A binder for this site on the YmaF family protein has to cover exposed hydrophobic side chains on a set of β-strands while also satisfying the backbone groups and charged residues around them. Binding outcomes described here, like the structures behind them, were computed rather than measured.

The target sequence was: MSNENRCNRERNHNHEFIGSTKLAERGEERHNHRFAGVSSLAIPCGRSHYHVLETTTDSLDHIHKICVKTGLAVYLENGEHVHFVEASTSCSDGHSHCFEVATLISSPLV

The starting minibinder, of 64 residues, was: DLKELFRRNGRTLRFYLRGVSDKEAKRSFKQASRFLKRLFSEYKNLRISLEKDKNGNPYIKFEQ

Folding the sequences together gives this model.
């Protein structure tokens, strides 16, 4: 009997992500930032996994860093999966931004 | 595209959680809820719940 299990398949994948932070500051200083990138490879966690998102935001006269763990994999009915994130950027120029993002689906070509 | 999938599935999405504890499922539910409410902000009467299927597997149900 042939087995199709490849126990490390999720470890051999990553996800693209794109998002925007929420607004921070007041008045004419109110602003947000955009960010995008590609996650780390899968990191095992029990019988599931997560990824690390690491990137810098765009600049408005300052930047923020993002380095956060995703939530665990959540699977759609078609078998694809995504990861949700709720986190904050680094503190820069006296403030930080909250953000919420979902990764895109994984598209391992192999 | 989640919005396309939502429309194809009769305005319902299900996100299954494999190999997670009840605590982890609740955490994923909160994260998903905040993101999906924002992504689908133009839709009315959306409901989000954390449920279990007939086999006891948790999933997040998002429906109109």
């Amino acid at each position: 009997m042939s087995n199709e299990n490849r126990c490390n398949r999720e470890r051999n994948h990553n996800h693209e992500f794109i998002g925007s932070t929420k607004l921070a500051e007041r008045g004419e200083e109110r602003h947000n930032h955009r960010f995008a990138g590609v996650s780390s490879l899968a990191i095992p966690c029990g019988r599931s996994h997560y990824h690390v998102l690491e990137t810098t935001t765009d600049s408005l006269d300052h930047i923020h860093k993002i380095c956060v763990k995703t939530g665990l994999a959540v699977y759609l009915e078609n078998g694809e999966h995504v990861h949700f994130v709720e986190a904050s950027t680094s503190c820069s120029d006296g403030h930080s931004h909250c953000f919420e993002v979902a990764t895109l689906i994984s598209s391992p070509l192999v | 595209d989640l919005k396309e999938l939502f429309r194809r599935n009769g305005r319902t999405l299900r996100f299954y959680l494999r190999g997670v504890s009840d605590k982890e499922a609740k955490r994923s539910f909160k994260q998903a809820s905040r993101f999906l409410k924002r992504l689908f902000s133009e839709y009315k009467n959306l409901r989000i719940s954390l449920e279990k299927d007939k086999n006891g597997n948790p999933y997040i149900k998002f429906e109109q």

The binder's first strand paired with the target's backbone at Tyr75 and laid Phe15 across target Val74, Leu76 and Phe84. Its second helix brought Ala32 and Phe35 against that same Phe84. All mutations were in the binder, and each candidate was compared with its parent sequence, the best design up to that point.

As a result of Ala32 to Ser, Phe35 to Leu and Arg38 to Lys, all in the second helix, predicted affinity decreased. Leu35 kept target Phe84 and Glu100 but exchanged Val101 and Ala102 for Val85. Ser32 still met target Phe84, and Lys38 gained a salt bridge to target Glu100 that apparently did not offset the other changes.

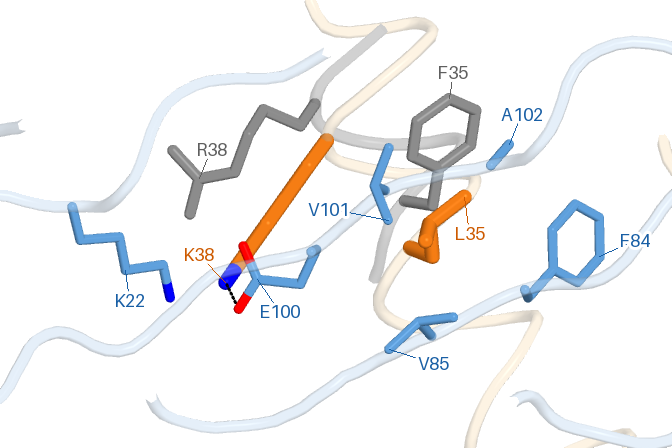
Phe35 to Leu and Arg38 to Lys near target Lys22, Phe84 and Glu100, with old side chains gray, new ones orange and target residues blue. In every panel, a dashed line is a polar contact in that particular model; some don't hold up in repeat predictions, and the text doesn't count them.

Arg18 to Val, Gly19 to Asn and Arg34 to Asp were together predicted to be neutral for binding, and the parent sequence stayed. In the loop, Val18 still lay against target Tyr75, and Asn19 reached target Arg47. Asp34 replaced a salt bridge to target Glu86 with a pairing of like charges, but binder Lys30 took over the bridge, perhaps compensating.

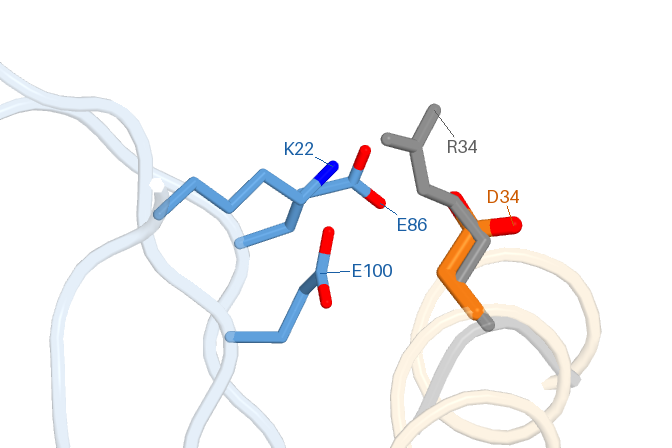
Arg34 to Asp, with target Lys22, Glu86 and Glu100.

After Ala32 to Leu alone, the binder showed a large loss in predicted affinity. Leucine still touched target Phe84, but binder Leu5, Phe15 and Leu17 lost target Leu76, Phe84 and Val74, respectively. The extra bulk probably wedged the surfaces apart.

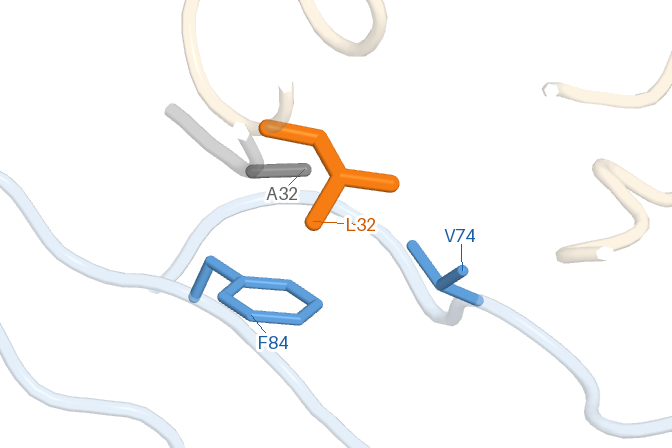
Ala32 to Leu, with target Val74 and Phe84.

With Ala32 to Asn, computed affinity fell steeply. Contact with target Phe84 persisted, but binder Val20 and Glu24 came away from target Leu72. A larger, polar amide beside the aromatic ring may have shifted the helix.

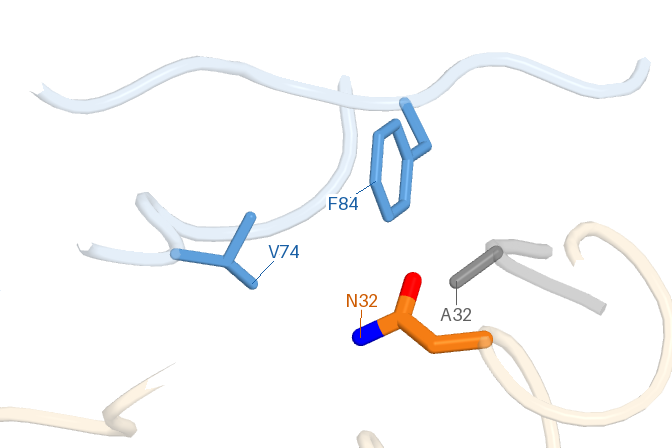
Ala32 to Asn, with target Val74 and Phe84.

Phe15 to Tyr, Ser28 to Asn and Arg38 to Ser were predicted to be severely detrimental to binding. This candidate could not be placed reliably on the target. Burying a hydroxyl in the hydrophobic patch under Phe15 is a plausible cost, though it was never tested separately.

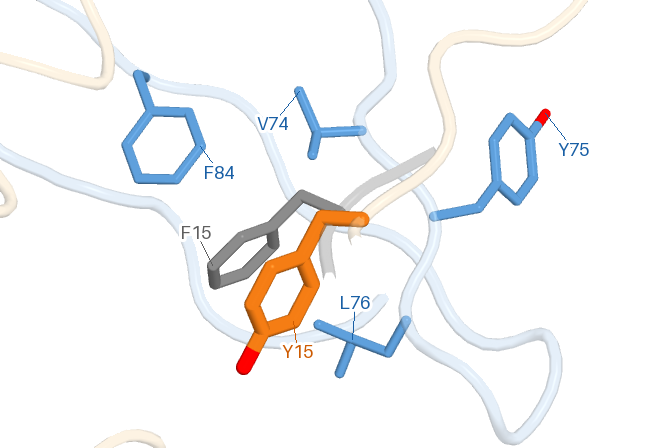
Phe15 to Tyr, with target Val74, Leu76 and Phe84.

After Leu5 to Gln, Tyr16 to Leu and Arg34 to Trp, modelled affinity was far below that of the parent sequence. Gln5, in the first helix, only grazed target Leu76, and binder Phe15 lost target Phe84. Trp34 traded the salt bridge to target Glu86 for a hydrogen bond. Leu16 lost target Glu77 but kept the backbone bond to Tyr75, which needs no aromatic side chain.

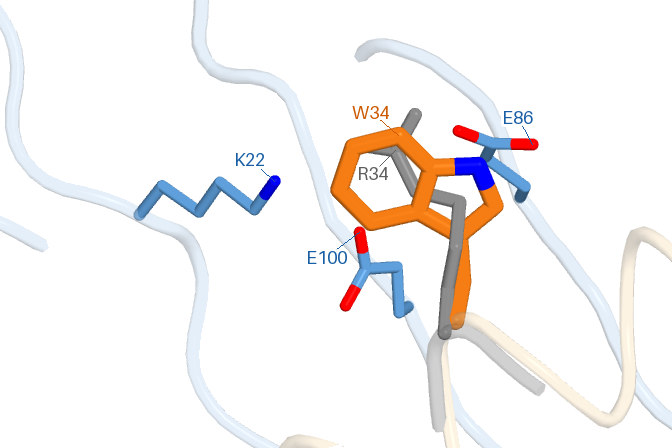
Arg34 to Trp, with target Lys22, Glu86 and Glu100.

As a result of Leu5 to Asn, Asn9 to Gln and Gln31 to Asn, predicted affinity dropped. Positions 9 and 31 made little contact before or after. The clearest difference was that Asn5 no longer covered target Leu76, as one might expect of a polar replacement for leucine.

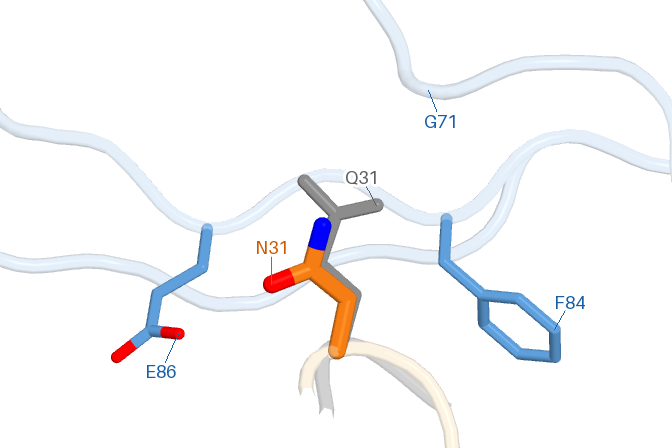
Gln31 to Asn, with target Gly71, Phe84 and Glu86.

Phe35 to His was expected to be detrimental to binding. Histidine retained target Phe84, Val101 and Ala102 but not Glu100, while binder Leu5 and Val20 lost target Leu76 and Leu72. The more polar ring probably suited this largely hydrophobic patch less well.

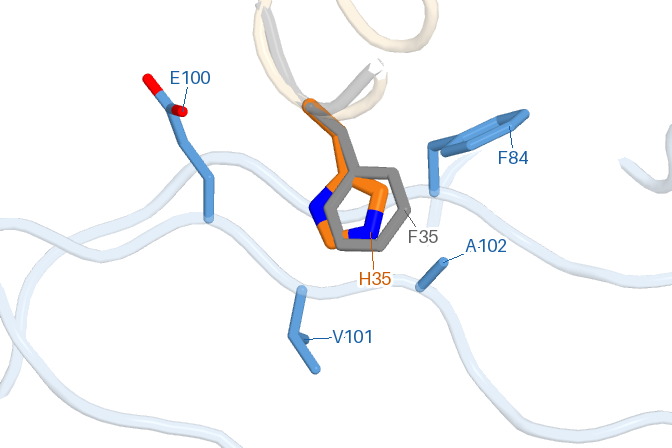
Phe35 to His, with target Phe84, Glu100, Val101 and Ala102.

After Leu17 to Pro, Phe35 to Glu and Arg38 to Met, the binder suffered a large predicted loss in affinity. No dependable complex emerged. Proline could have distorted the loop where it met target Val74, and Glu35 would have brought a negative charge beside target Phe84 and Glu100.

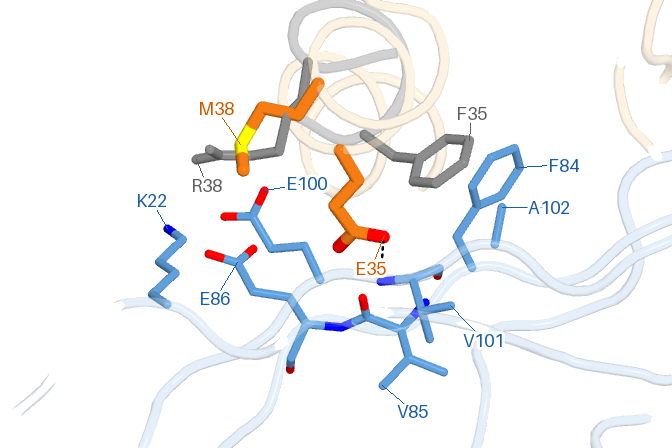
Phe35 to Glu and Arg38 to Met, with target Lys22, Phe84 and Glu100.

With Leu39 to Met, predicted affinity increased, and this candidate became the parent sequence. Neither side chain made steady contact with the target from this position in the second helix, so the contacts did not explain the gain.

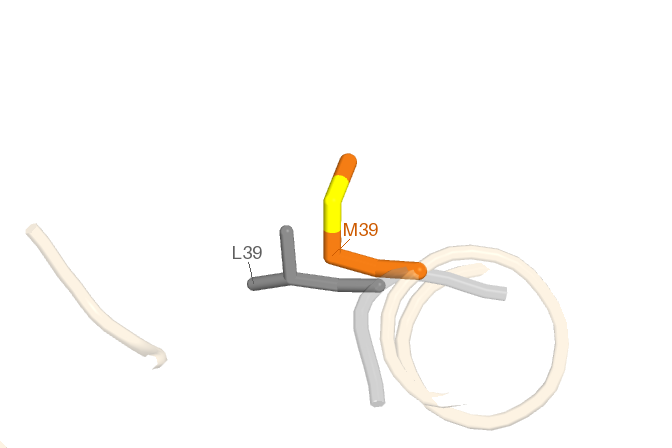
Leu39 to Met, with no target residue close enough to be drawn.

Arg18 to Met, Ala32 to Leu and Arg34 to Lys were computed to be strongly detrimental to binding. The binder's placement was too uncertain to read contacts from. Leu32 was the natural suspect, having done badly alone, although changes beside target Tyr75 and Glu86 could have contributed.

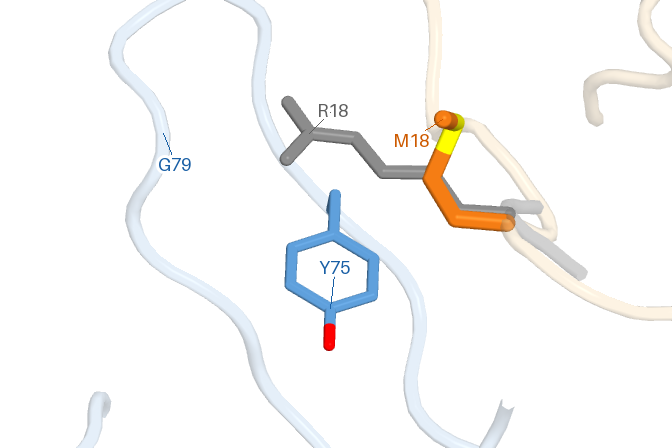
Arg18 to Met, with target Tyr75 and Gly79.

After Tyr16 to Leu, Ser28 to Glu and Phe35 to Val, the binder showed a predicted gain in affinity, and all three mutations entered the parent sequence. Where Ser28 had only brushed target Leu72, the longer Glu28 lay against Gly71 and Leu72 and hydrogen-bonded to the latter's backbone. Leu16 preserved the strand pairing, and Val35 kept target Phe84, Glu100 and Val101 while giving up Ala102. Binder Gln31 now packed against target Phe84 and bonded to its backbone, and binder Leu2 reached target Leu76. The smaller valine may have let the helix settle closer, but no single mutation could be credited.

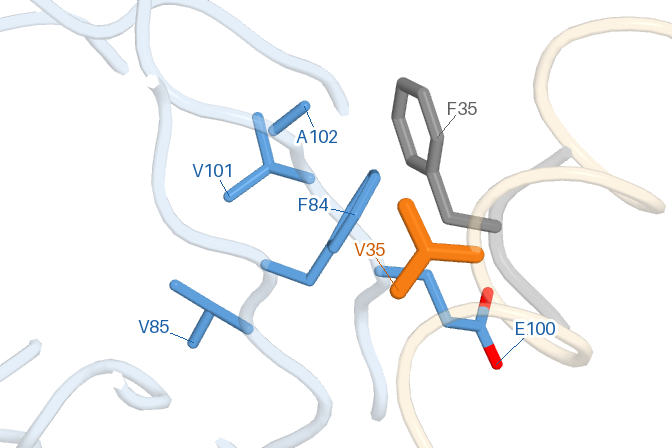
Phe35 to Val, with target Phe84, Glu100 and Val101.

As a result of Glu4 to Arg, Gln31 to Met and Ala32 to Asn, modelled affinity decreased sharply. No trustworthy binding arrangement was found. In the parent sequence, Gln31 hydrogen-bonded to the backbone of target Phe84 and Glu86, which a methionine side chain could not reproduce, while Glu4 had no steady partner on the target.

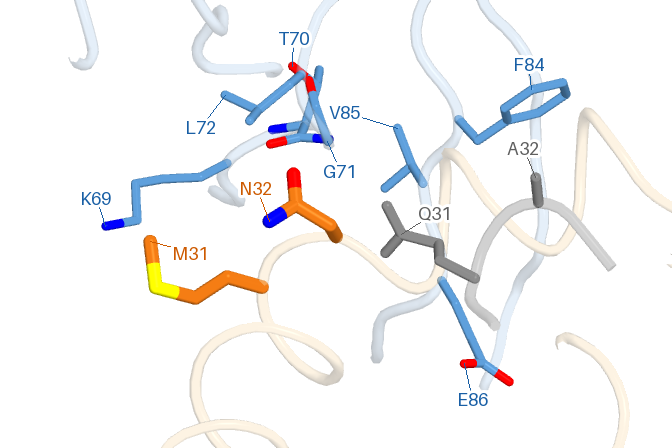
Gln31 to Met and Ala32 to Asn, laid onto the parent sequence's pose, with target Phe84, Val85 and Glu86.

Phe15 to Trp, Arg18 to Lys and Glu28 to Leu were predicted to be very harmful to binding. Again the complex was poorly defined. Tryptophan may have been too large for the space among target Val74, Leu76 and Phe84, and leucine could not supply glutamate's hydrogen bond to target Leu72.

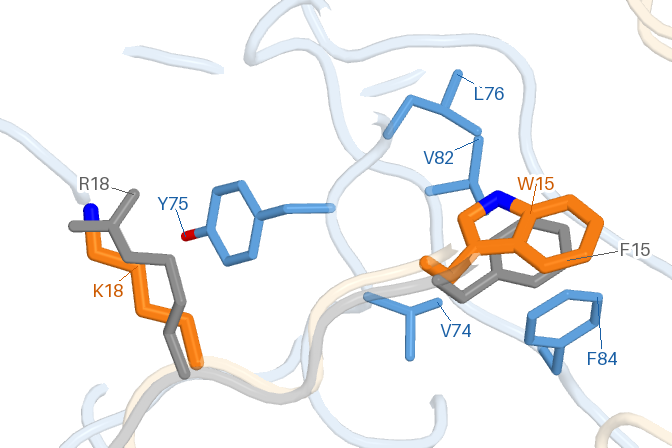
Phe15 to Trp and Arg18 to Lys, with target Val74, Tyr75, Leu76 and Phe84.

After Gln31 to Met, Ala32 to Asn and Ser49 to Thr, predicted affinity was about level with the parent sequence, which was retained. Met31 lost both backbone hydrogen bonds but lay along target Phe84, Val85 and Glu86. Binder Val35 lost target Val101, while binder Leu2 and Met39 gained target Phe84, so hydrophobic packing may have made up the difference. Thr49, in the second strand, made no steady contact. The contacts did not explain why the same mutations at 31 and 32 had fared so much worse alongside Arg4.

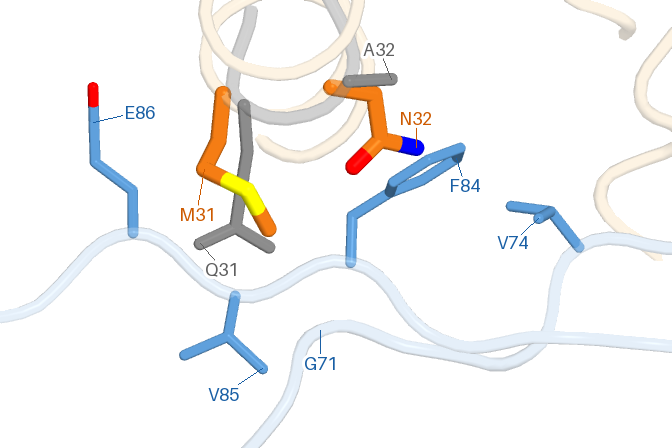
Gln31 to Met and Ala32 to Asn, with target Val74, Phe84, Val85 and Glu86.

With Ala32 to Asn alone in this parent sequence, expected affinity decreased. Asn32 still touched target Phe84, but its neighbor Gln31 lost its packing against target Phe84 and Val85 and its bond to the Glu86 backbone. Asparagine seemed to disturb the fit around it, which might have mattered less when position 31 was a flexible methionine with no hydrogen bonds to align.

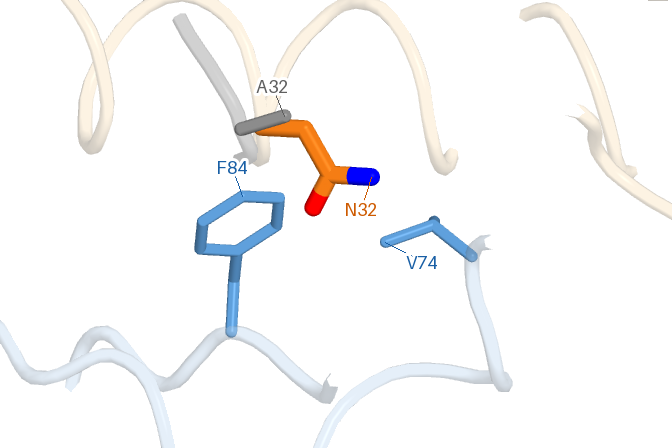
Ala32 to Asn, beside target Val74 and Phe84.

Arg18 to Phe, Arg34 to Pro and Leu36 to Phe were predicted to be highly detrimental to binding. Phe18 kept target Tyr75, but Pro34 gave up the salt bridge to target Glu86, and Phe36 left target Phe84. Binder Gln31 also lost both backbone hydrogen bonds, consistent with proline disrupting the helix one turn away.

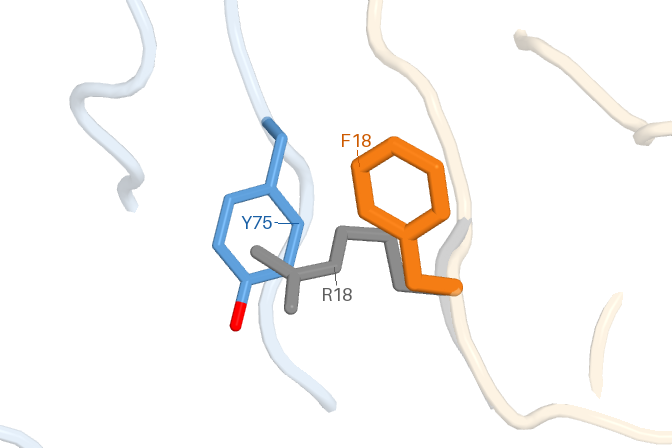
Arg18 to Phe, with target Tyr75.

The best design overall carried Tyr16 to Leu, Ser28 to Glu, Phe35 to Val and Leu39 to Met. It was predicted to bind better than the start, through a confidently modelled interface in which Met39 now touched target Ala102.

Its sequence was: DLKELFRRNGRTLRFLLRGVSDKEAKREFKQASRVLKRMFSEYKNLRISLEKDKNGNPYIKFEQ

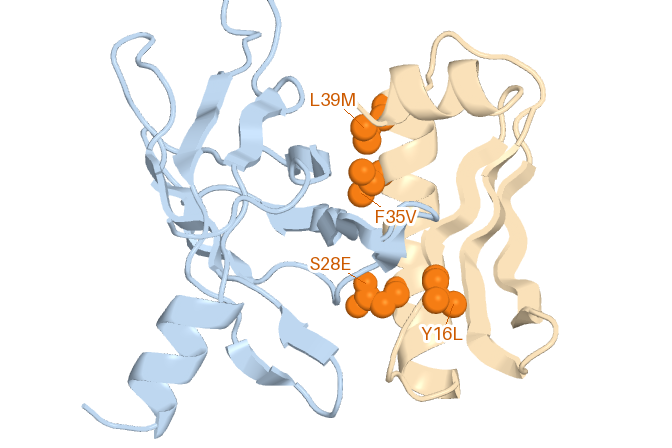
The final complex, with the target pale blue, the binder pale orange and side chains that differ from the start as orange spheres.

For this target, the predictions favor close hydrophobic packing around its Phe84: phenylalanine at binder position 15, a small alanine at 32, and nonpolar side chains such as Val35, Leu36 and Met39. They also favor hydrogen bonds to the target's backbone, through strand pairing at binder position 16, where tyrosine and leucine both served, and through long polar side chains such as Glu28 and Gln31. At the rim, binder Arg14 and Arg34 complement target Glu77 and Glu86, although the latter bridge appeared replaceable. The predictions most directly disfavor enlarging position 32 or making 35 polar. On the weaker evidence of combined mutations, they also argue against larger rings at 15, polar residues at 5, and proline in the contacting loop or helix.